Substitutions in a minibinder against a LuxR-family regulator

The target was a two-component transcriptional regulator of the LuxR family from Burkholderiaceae, or possibly one domain of it. Its binding site was a largely nonpolar helical surface bordered by loops and charged residues.

Target sequence: MNSRKILLLSRPKHRIKVVLLDDHPIVALGVATYLRDFADFEVGAMVSTADELLAQIEQGGYDVALVDFYLPDDRVDGAAFIRRLRASAPELVIVVLSAARAADAECLCHRAGANAFLEKATPLPLIAEVVRGAVGAPRKFFAVRGGRIETIVPLPREDTLSSAEVEILRYIAEGLSVSQTAARLRRSKKTVSTHKRSAMRKLQVSDDLGLALYLKEKFRA

Starting minibinder, 87 residues: KRRLTRPMYRRAMRDFLRANRMYGRQFATEYRLEAAELESEEDKRRLGREIAKDFRRFSRRLFKRVIEYYQENYDQILREMEEEARQ

Backbone model:
């Protein structure tokens, strides 16, 4: 057992200092009101912009950022912000609260460096327990499904994309259709579609929108 | 502490009611999830009474915090309301 683990286990206080980001600050007040009932939480700030959040994190002392975004048309922008936040604060626990219920938004946030993705409908006690869990296990990814807290182990399948799958995704990222990709690679449409579907399973994206969002973020196009 | 103008108080009330409805749905979800683990109808009713009590307590505190938020951000909110009125 290394000294890093011993230090984490021996912390005399477990006051979790939280900063809240929500462009609708009245919703954030509800979360803050709930958390303030517990001795193990400290709500340090509530901010409404990405720049305000980054400024708060730069001052230091925060354990957790609770990030509440509207993502219906901004999933890529939300993931980009999570990446910036992670780059600025490698140790910060990042918990995303979202109105979006799509699994691809969850996957994008996970890949961007979030520690948890929760729907806004998640009951406050479960939100609090996820925050506690993520602080205690910062290498795990947390979600709530069917009222239960689940940890999701990163799938190594992104690292196991075949050469054919990578080749096809590069053309799809350039904006080519399956037909155009097939023509470029001199392969049947069925073969290209099969590889595309296999890649989508490995990346845990369920539709073309989710794939497009992944490719835009991965290839920065 | 600055007293809110009547229009500011009306806006704060609207904001509170919107947020409170959202959290009401969360407390209702909590009931449904926890009640599913109970076998006794009496235990379910007891749970429902306790969650309703918790929600009422939460709502009262949320309202106080919404008013405090308006007081703490008085000048910014006043400017926003004046901008909206010009539209």
């Amino acid at each position: 057992m290394n000294s890093r683990k011993i230090l984490l286990l021996s912390r005399p206080k477990h006051r979790i200092k939280v900063v809240l980001l929500d462009d609708h600050p009245i919703v954030a007040l509800g979360v803050a009101t709930y958390l303030r009932d517990f001795a193990d939480f400290e709500v340090g700030a509530m901010v409404s912009t990405a720049d305000e959040l980054l400024a708060q994190i730069e001052q230091g002392g925060y354990d957790v950022a609770l990030v509440d975004f509207y993502l219906p048309d901004d999933r890529v922008d939300g993931a980009a912000f999570i990446r910036r936040l992670r780059a600025s604060a490698p140790e910060l626990v990042i918990v995303v609260l979202s109105a979006a219920r799509a699994a691809d938004a969850e996957c994008l946030c996970h890949r961007a460096g979030a520690n948890a993705f929760l729907e806004k409908a998640t009951p406050l006690p479960l939100i609090a327990e996820v925050v506690r869990g993520a602080v205690g296990a910062p290498r795990k990814f947390f979600a709530v499904r069917g009222g239960r807290i689940e940890t999701i182990v990163p799938l190594p399948r992104e690292d196991t994309l075949s050469s054919a799958e990578v080749e096809i995704l590069r053309y799809i990222a350039e904006g080519l259709s399956v037909s155009q990709t097939a023509a470029r690679l001199r392969r049947s449409k069925k073969t290209v579609s099969t590889h595309k579907r296999s890649a989508m399973r490995k990346l845990q994206v369920s539709d073309d929108l989710g794939l497009a969002l992944y490719l835009k973020e991965k290839f920065r196009a | 502490k600055r007293r809110l103008t009547r229009p500011m108080y009306r806006r704060a009330m609207r904001d509170f009611l919107r947020a409170n409805r959202m959290y009401g749905r969360q407390f209702a979800t909590e009931y449904r999830l926890e009640a599913a683990e109970l076998e006794s109808e009496e235990d379910k009713r007891r749970l429902g009474r306790e969650i309703a009590k918790d929600f009422r307590r939460f709502s009262r505190r949320l309202f106080k915090r919404v008013i405090e938020y308006y007081q703490e951000n008085y000048d910014q909110i006043l400017r926003e309301m004046e901008e909206e009125a010009r539209q």

The site included target residues Pro25 to Asp37 and a neighbouring stretch around Leu124, and the binder laid two helices across it. All structures and changes in binding came from computation, not experiment. Each candidate was made from, and compared with, the baseline, meaning the best design up to that point.

The first candidate was Tyr23Met/Leu33Tyr, in helix 1. Binder Tyr23 had hydrogen-bonded to the target backbone at Val27 and Val31 and lain against Gly30 and Leu124, while binder Leu33 had touched target Gly147. The pair was predicted to be harmless, without displacing the baseline. Met23 lost the hydrogen bonds but reached target Tyr34, and Tyr33 added target Pro123 and Leu126. Binder Gln26 lost its contacts with target Lys120 to Thr122, so gains and losses may have cancelled.

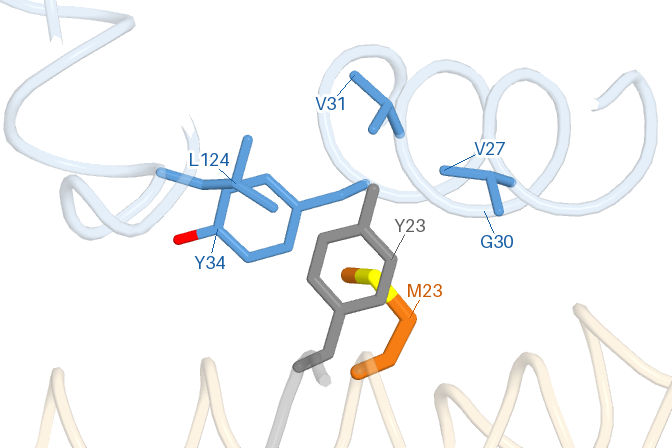
Tyr23Met, with the old side chain gray, the new one orange, and target Val27, Gly30, Val31, Tyr34 and Leu124 blue. Here and below, any dashes link polar atoms that lie close in one sampled model; the discussion ignores those that don't recur across predictions.

Leu33Asn/Tyr69Arg replaced the leucine beside target Gly147 and a helix 2 tyrosine that had covered target Pro25, Ile26 and Leu29. Predicted affinity was far lower, and the candidate was dropped. No reliable bound arrangement emerged. Putting a charge on that nonpolar patch was a plausible cause, although the asparagine may have contributed.

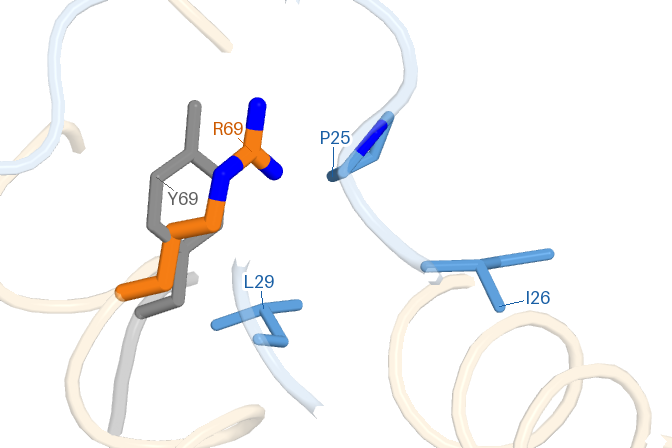
Tyr69Arg with target Pro25, Ile26 and Leu29.

Leu62Phe changed a helix 2 residue that had rested on target Leu29. It was predicted to improve binding and was carried into a new baseline. The ring kept that contact and extended to target Ile26 and Gly30. Glycine leaves a hollow on a helix surface, which the larger side chain probably filled better. Elsewhere, binder Glu37 gained a salt bridge to target Arg148.

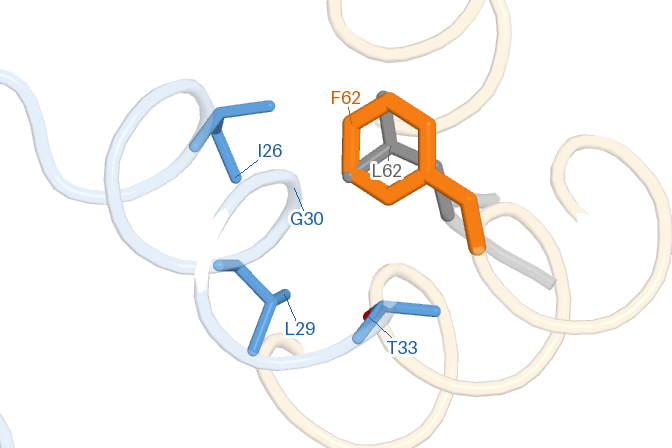
Leu62Phe with target Ile26, Leu29, Gly30 and Thr33.

Next came Tyr23Phe/Arg65Ala. In this baseline, binder Tyr23 had hydrogen-bonded to the target backbone at Val27 and touched Gly30 and Leu124. Binder Arg65 had lain on target Leu29, close to the target's Arg36. This candidate was more likely to bind, by the model, and became the baseline. Phe23 fitted against target Val27, Gly30, Val31 and Leu124, and Ala65 still reached Leu29. Removing a hydroxyl from nonpolar surroundings, easing repulsion between arginines, or both could have explained the gain.

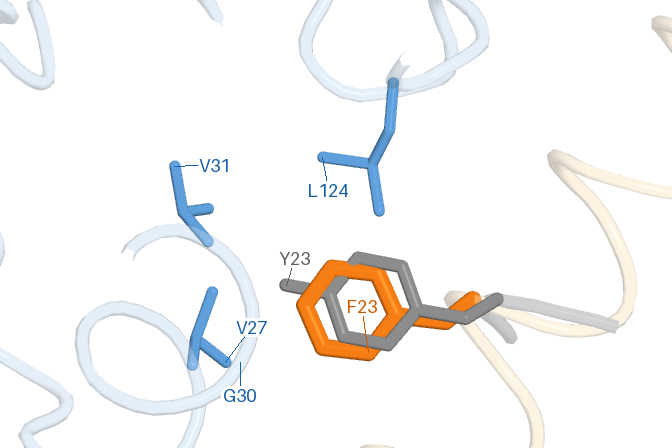
Tyr23Phe with target Val27, Gly30, Val31 and Leu124.

Leu33Ala/Phe58Tyr altered the contact with target Gly147 and a helix 2 ring that had sat among target Gly30, Thr33, Tyr34 and Leu124. Predicted affinity stayed about level, and the baseline stood. Ala33 made no lasting contact, while Tyr58 kept the ring's neighbours and added a hydrogen bond to the backbone of target Gly30. Either both effects were small or they offset each other.

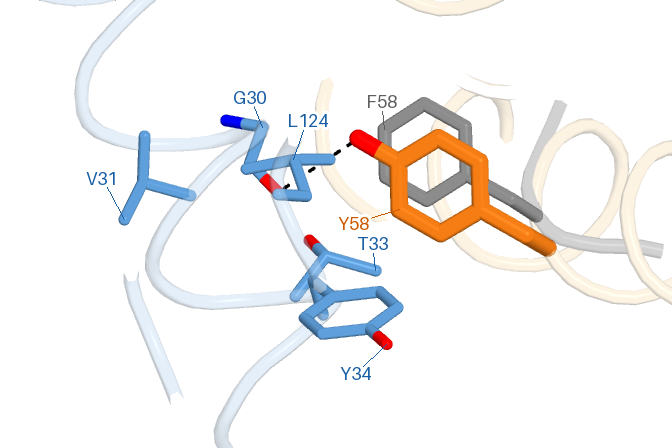
Phe58Tyr with target Gly30, Thr33, Tyr34 and Leu124.

Asp15Asn/Phe58Tyr combined the same ring substitution with a change to binder Asp15, which had leaned on target Ile26. It was expected to leave affinity much the same and was not kept. Asn15 only grazed Ile26, and Tyr58 again formed its hydrogen bond. Burying a hydroxyl costs interactions with water, so the bond may merely have repaid that cost.

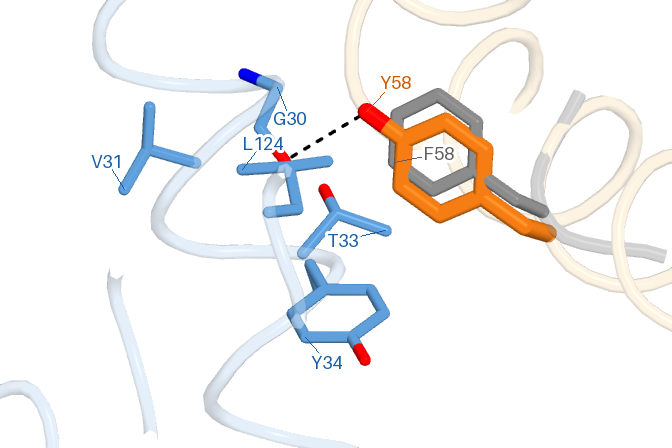
Phe58Tyr among target Gly30, Val31, Thr33, Tyr34 and Leu124.

Arg61Lys exchanged an arginine that had contacted target Thr33 and Asp37, hydrogen-bonding to the former's backbone and forming a salt bridge with the latter. The substitution was predicted to be harmless, and the baseline remained. Lys61 kept only the salt bridge, suggesting that the arginine's other contacts added little overall.

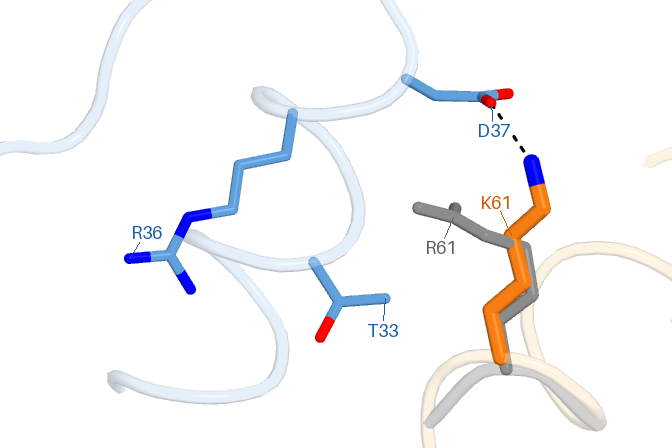
Arg61Lys with target Thr33, Arg36 and Asp37.

In Phe27Met/Val66Trp, the original phenylalanine had brushed target Leu124 and the valine had touched target Ile26. By the model, this candidate was about as likely to bind as the baseline, which was retained. Met27 met target Tyr34, and Trp66 spanned target Ile26 and Leu29. Binder Tyr69 lost those same two partners, so the tryptophan seemed to take over surface that was already covered.

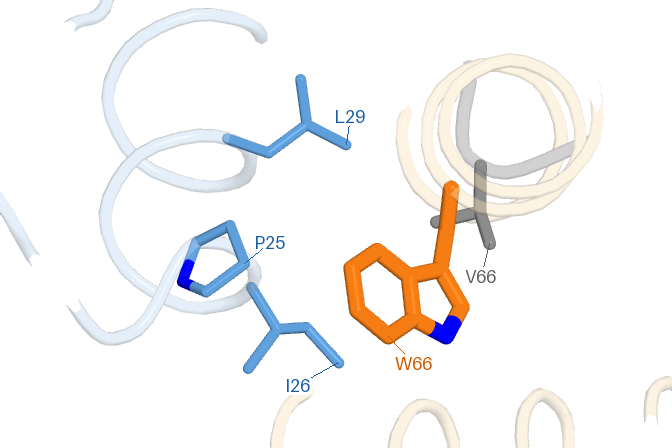
Val66Trp with target Pro25, Ile26 and Leu29.

Phe58Val/Tyr69Ile replaced two helix 2 rings, one over target Gly30, Thr33, Tyr34 and Leu124, the other over Pro25, Ile26 and Leu29. It was predicted to impair binding severely and was discarded. The binder could not be placed on the target with confidence. Both replacements were nonpolar, so lost reach or the poorer fit of beta-branched residues in helices may have mattered, but neither substitution could be blamed alone.

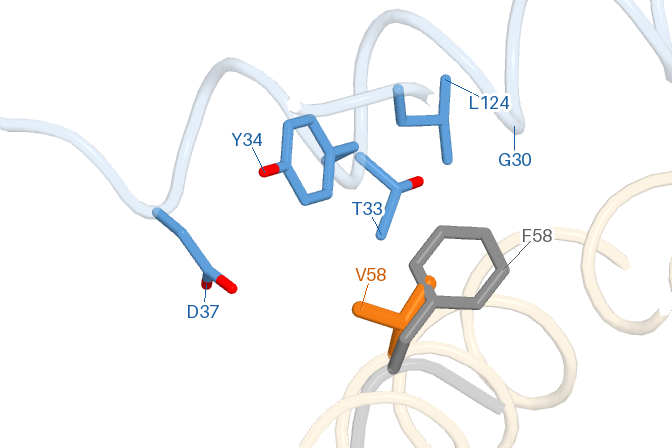
Phe58Val with target Gly30, Thr33, Tyr34 and Leu124.

Phe27Asn/Ala65Ile changed the ring that had skimmed target Leu124 and the alanine on target Leu29. The pair was expected to reduce affinity greatly, so the baseline held. Asn27 found no stable partner, and Ile65 touched target Thr33 instead of Leu29. Binder Phe23, Phe58 and Arg61 lost packing against target Val27, Leu124 and Asp37, respectively. Perhaps Phe27 had supported neighbouring side chains, or the branched isoleucine shifted how the binder sat.

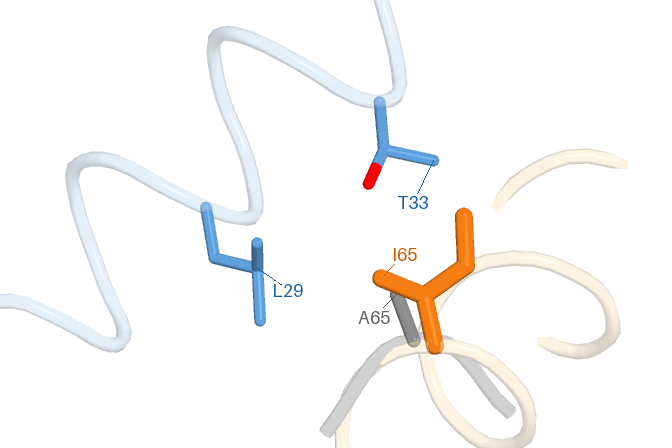
Ala65Ile with target Leu29 and Thr33.

Thr29Trp enlarged a helix 1 residue that had rested against target Pro123. Predicted binding hardly moved, and the threonine stayed. Tryptophan touched only the same proline, so its extra bulk apparently found nothing more to cover.

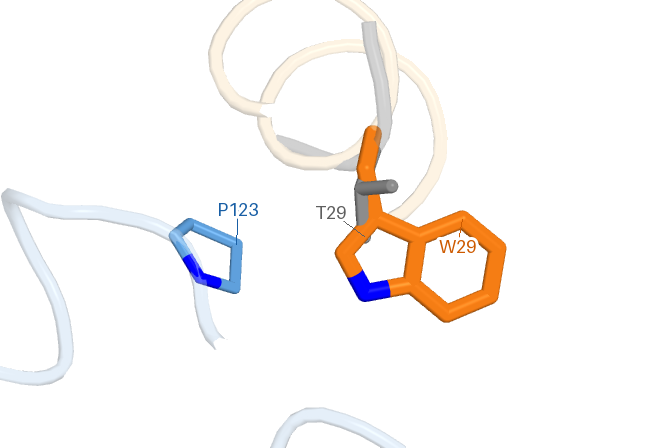
Thr29Trp with target Pro123.

Phe23Ile/Tyr70Phe altered the ring seated among target Val27, Gly30, Val31 and Leu124, plus a tyrosine at the fringe of target Ile26. It was predicted to be neutral and was not adopted. Ile23 retained only Gly30, and Phe70 remained peripheral. Binder Ala19 gained contacts with target Ile26 and Val27, which may have compensated, though the contacts did not fully explain the tolerance.

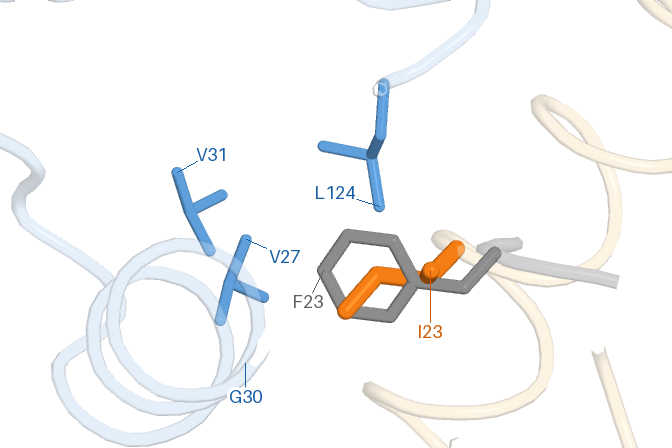
Phe23Ile with target Val27, Gly30, Val31 and Leu124.

Arg61Lys/Gln76Glu changed the arginine beside target Thr33 and Asp37 along with a glutamine that had no regular target partner. Predicted affinity was similar, leaving the baseline in place. Lys61 again kept just the salt bridge, and Glu76 stayed clear of the target, probably too far away for its charge to matter.

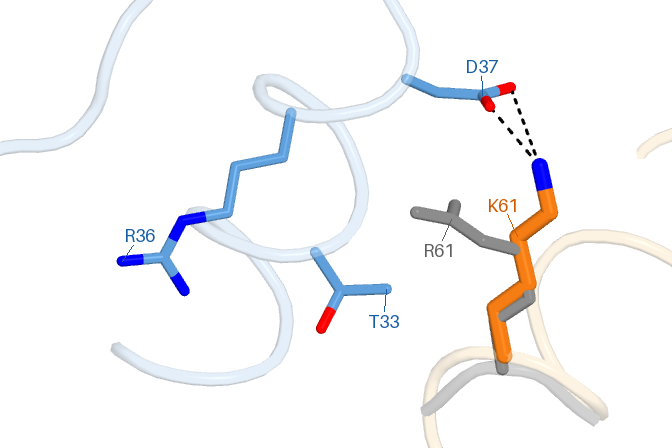
Arg61Lys beside target Thr33, Arg36 and Asp37.

Ala19Leu lengthened a helix 1 side chain that had scarcely reached target Ile26. It was expected neither to enhance nor to reduce affinity and was set aside. Leu19 settled on target Ile26 and Val27, but binder Val66 lost the former and binder Phe23 the latter. Packing appeared to have been redistributed without a net gain.

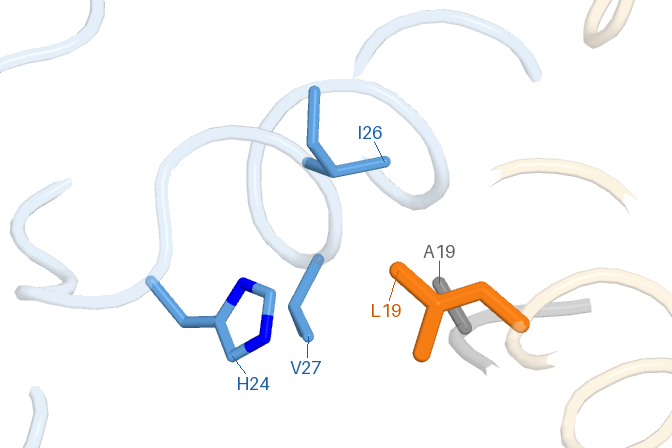
Ala19Leu with target His24, Ile26 and Val27.

Leu33His replaced the leucine next to target Gly147. The model rated it harmless, and the baseline was unchanged. Histidine made the same contact, suggesting that this target loop was undemanding about side-chain chemistry.

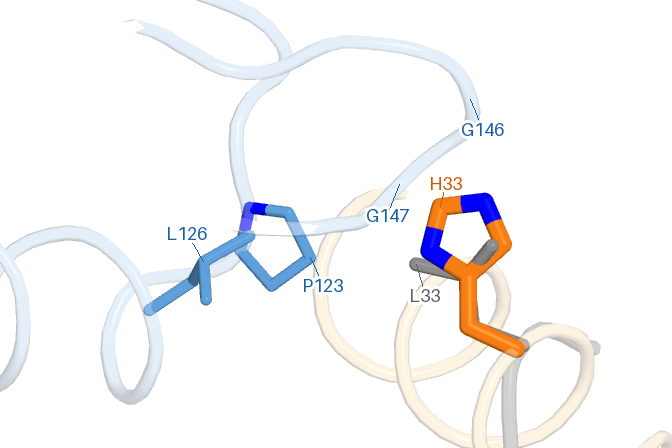
Leu33His with target Pro123, Leu126, Gly146 and Gly147.

Arg61Met/Ala65Glu substituted the arginine paired with target Asp37 and the alanine touching target Leu29. Predicted affinity was about the same, and neither substitution was kept. Met61 lay against Asp37 without a salt bridge, while Glu65 touched target Leu29 and Thr33. The bridge therefore seemed dispensable, unless the glutamate made up for it.

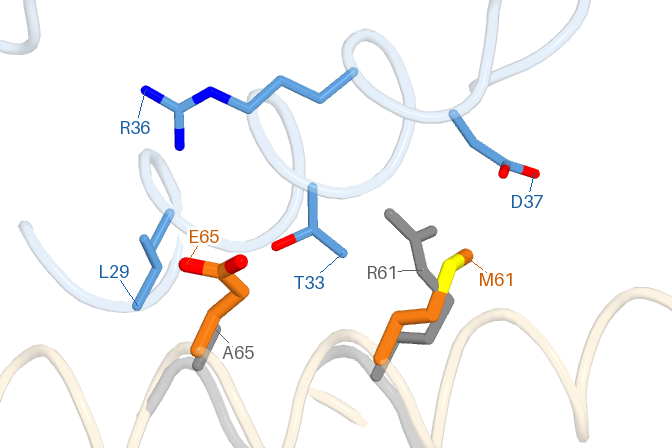
Arg61Met/Ala65Glu with target Leu29, Thr33, Arg36 and Asp37.

Lys53Arg/Arg61Leu changed a lysine with no persistent target contact and the arginine that had engaged target Thr33 and Asp37. The pair was predicted to be helpful and became the baseline. Arg53 also stayed off the target, and Leu61 simply rested against Asp37. These contacts did not explain the gain. Either substitution might have steadied helix 2, but neither was tried alone.

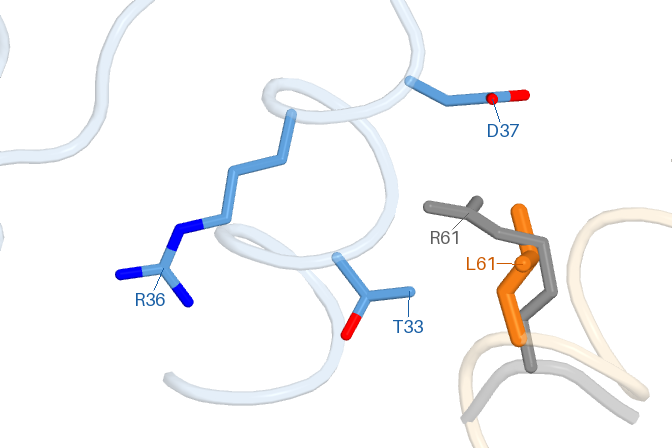
Arg61Leu with target Thr33, Arg36 and Asp37.

That candidate was the best overall. It carried Tyr23Phe/Lys53Arg/Arg61Leu/Leu62Phe/Arg65Ala, its interface was modelled with confidence, and its predicted affinity was far higher than that of the start.

Final sequence: KRRLTRPMYRRAMRDFLRANRMFGRQFATEYRLEAAELESEEDKRRLGREIARDFRRFSRLFFKAVIEYYQENYDQILREMEEEARQ

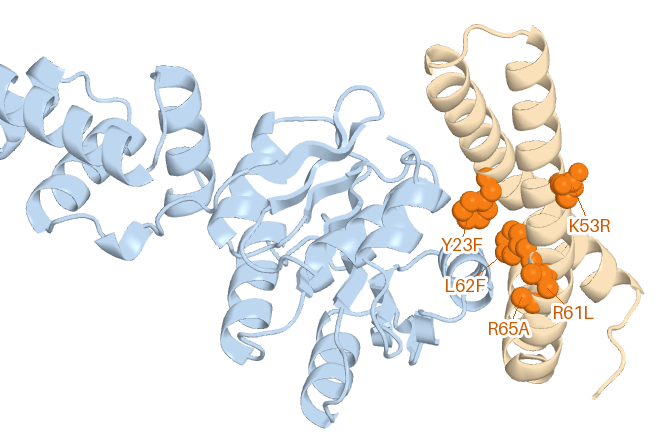
The final complex, with the target pale blue, the binder pale orange and side chains that differ from the start as orange spheres.

Overall, the predictions favored aromatic rings over the target's nonpolar helical surface: binder Phe23, Phe58 and Phe62 around target Gly30, and binder Tyr69 over target Pro25, Ile26 and Leu29. Only Phe62 was isolated as a gain. In paired substitutions, position 58 tolerated tyrosine, and position 23 tolerated methionine or isoleucine. Near target Arg36 and Asp37, the favored binder had alanine at 65 and leucine at 61, with no need for positive charge at either. Its salt bridges lay around the rim, from binder Glu37, Asp54 and Arg57 to target Arg148, Arg4 and Asp37, respectively.

The predictions argued against the pairs that removed binder Tyr69 together with Leu33 or Phe58, and against asparagine at 27 combined with isoleucine at 65. Extra bulk at binder positions 19, 29 and 66 brought no predicted advantage, apparently because it displaced existing contacts or reached nothing new.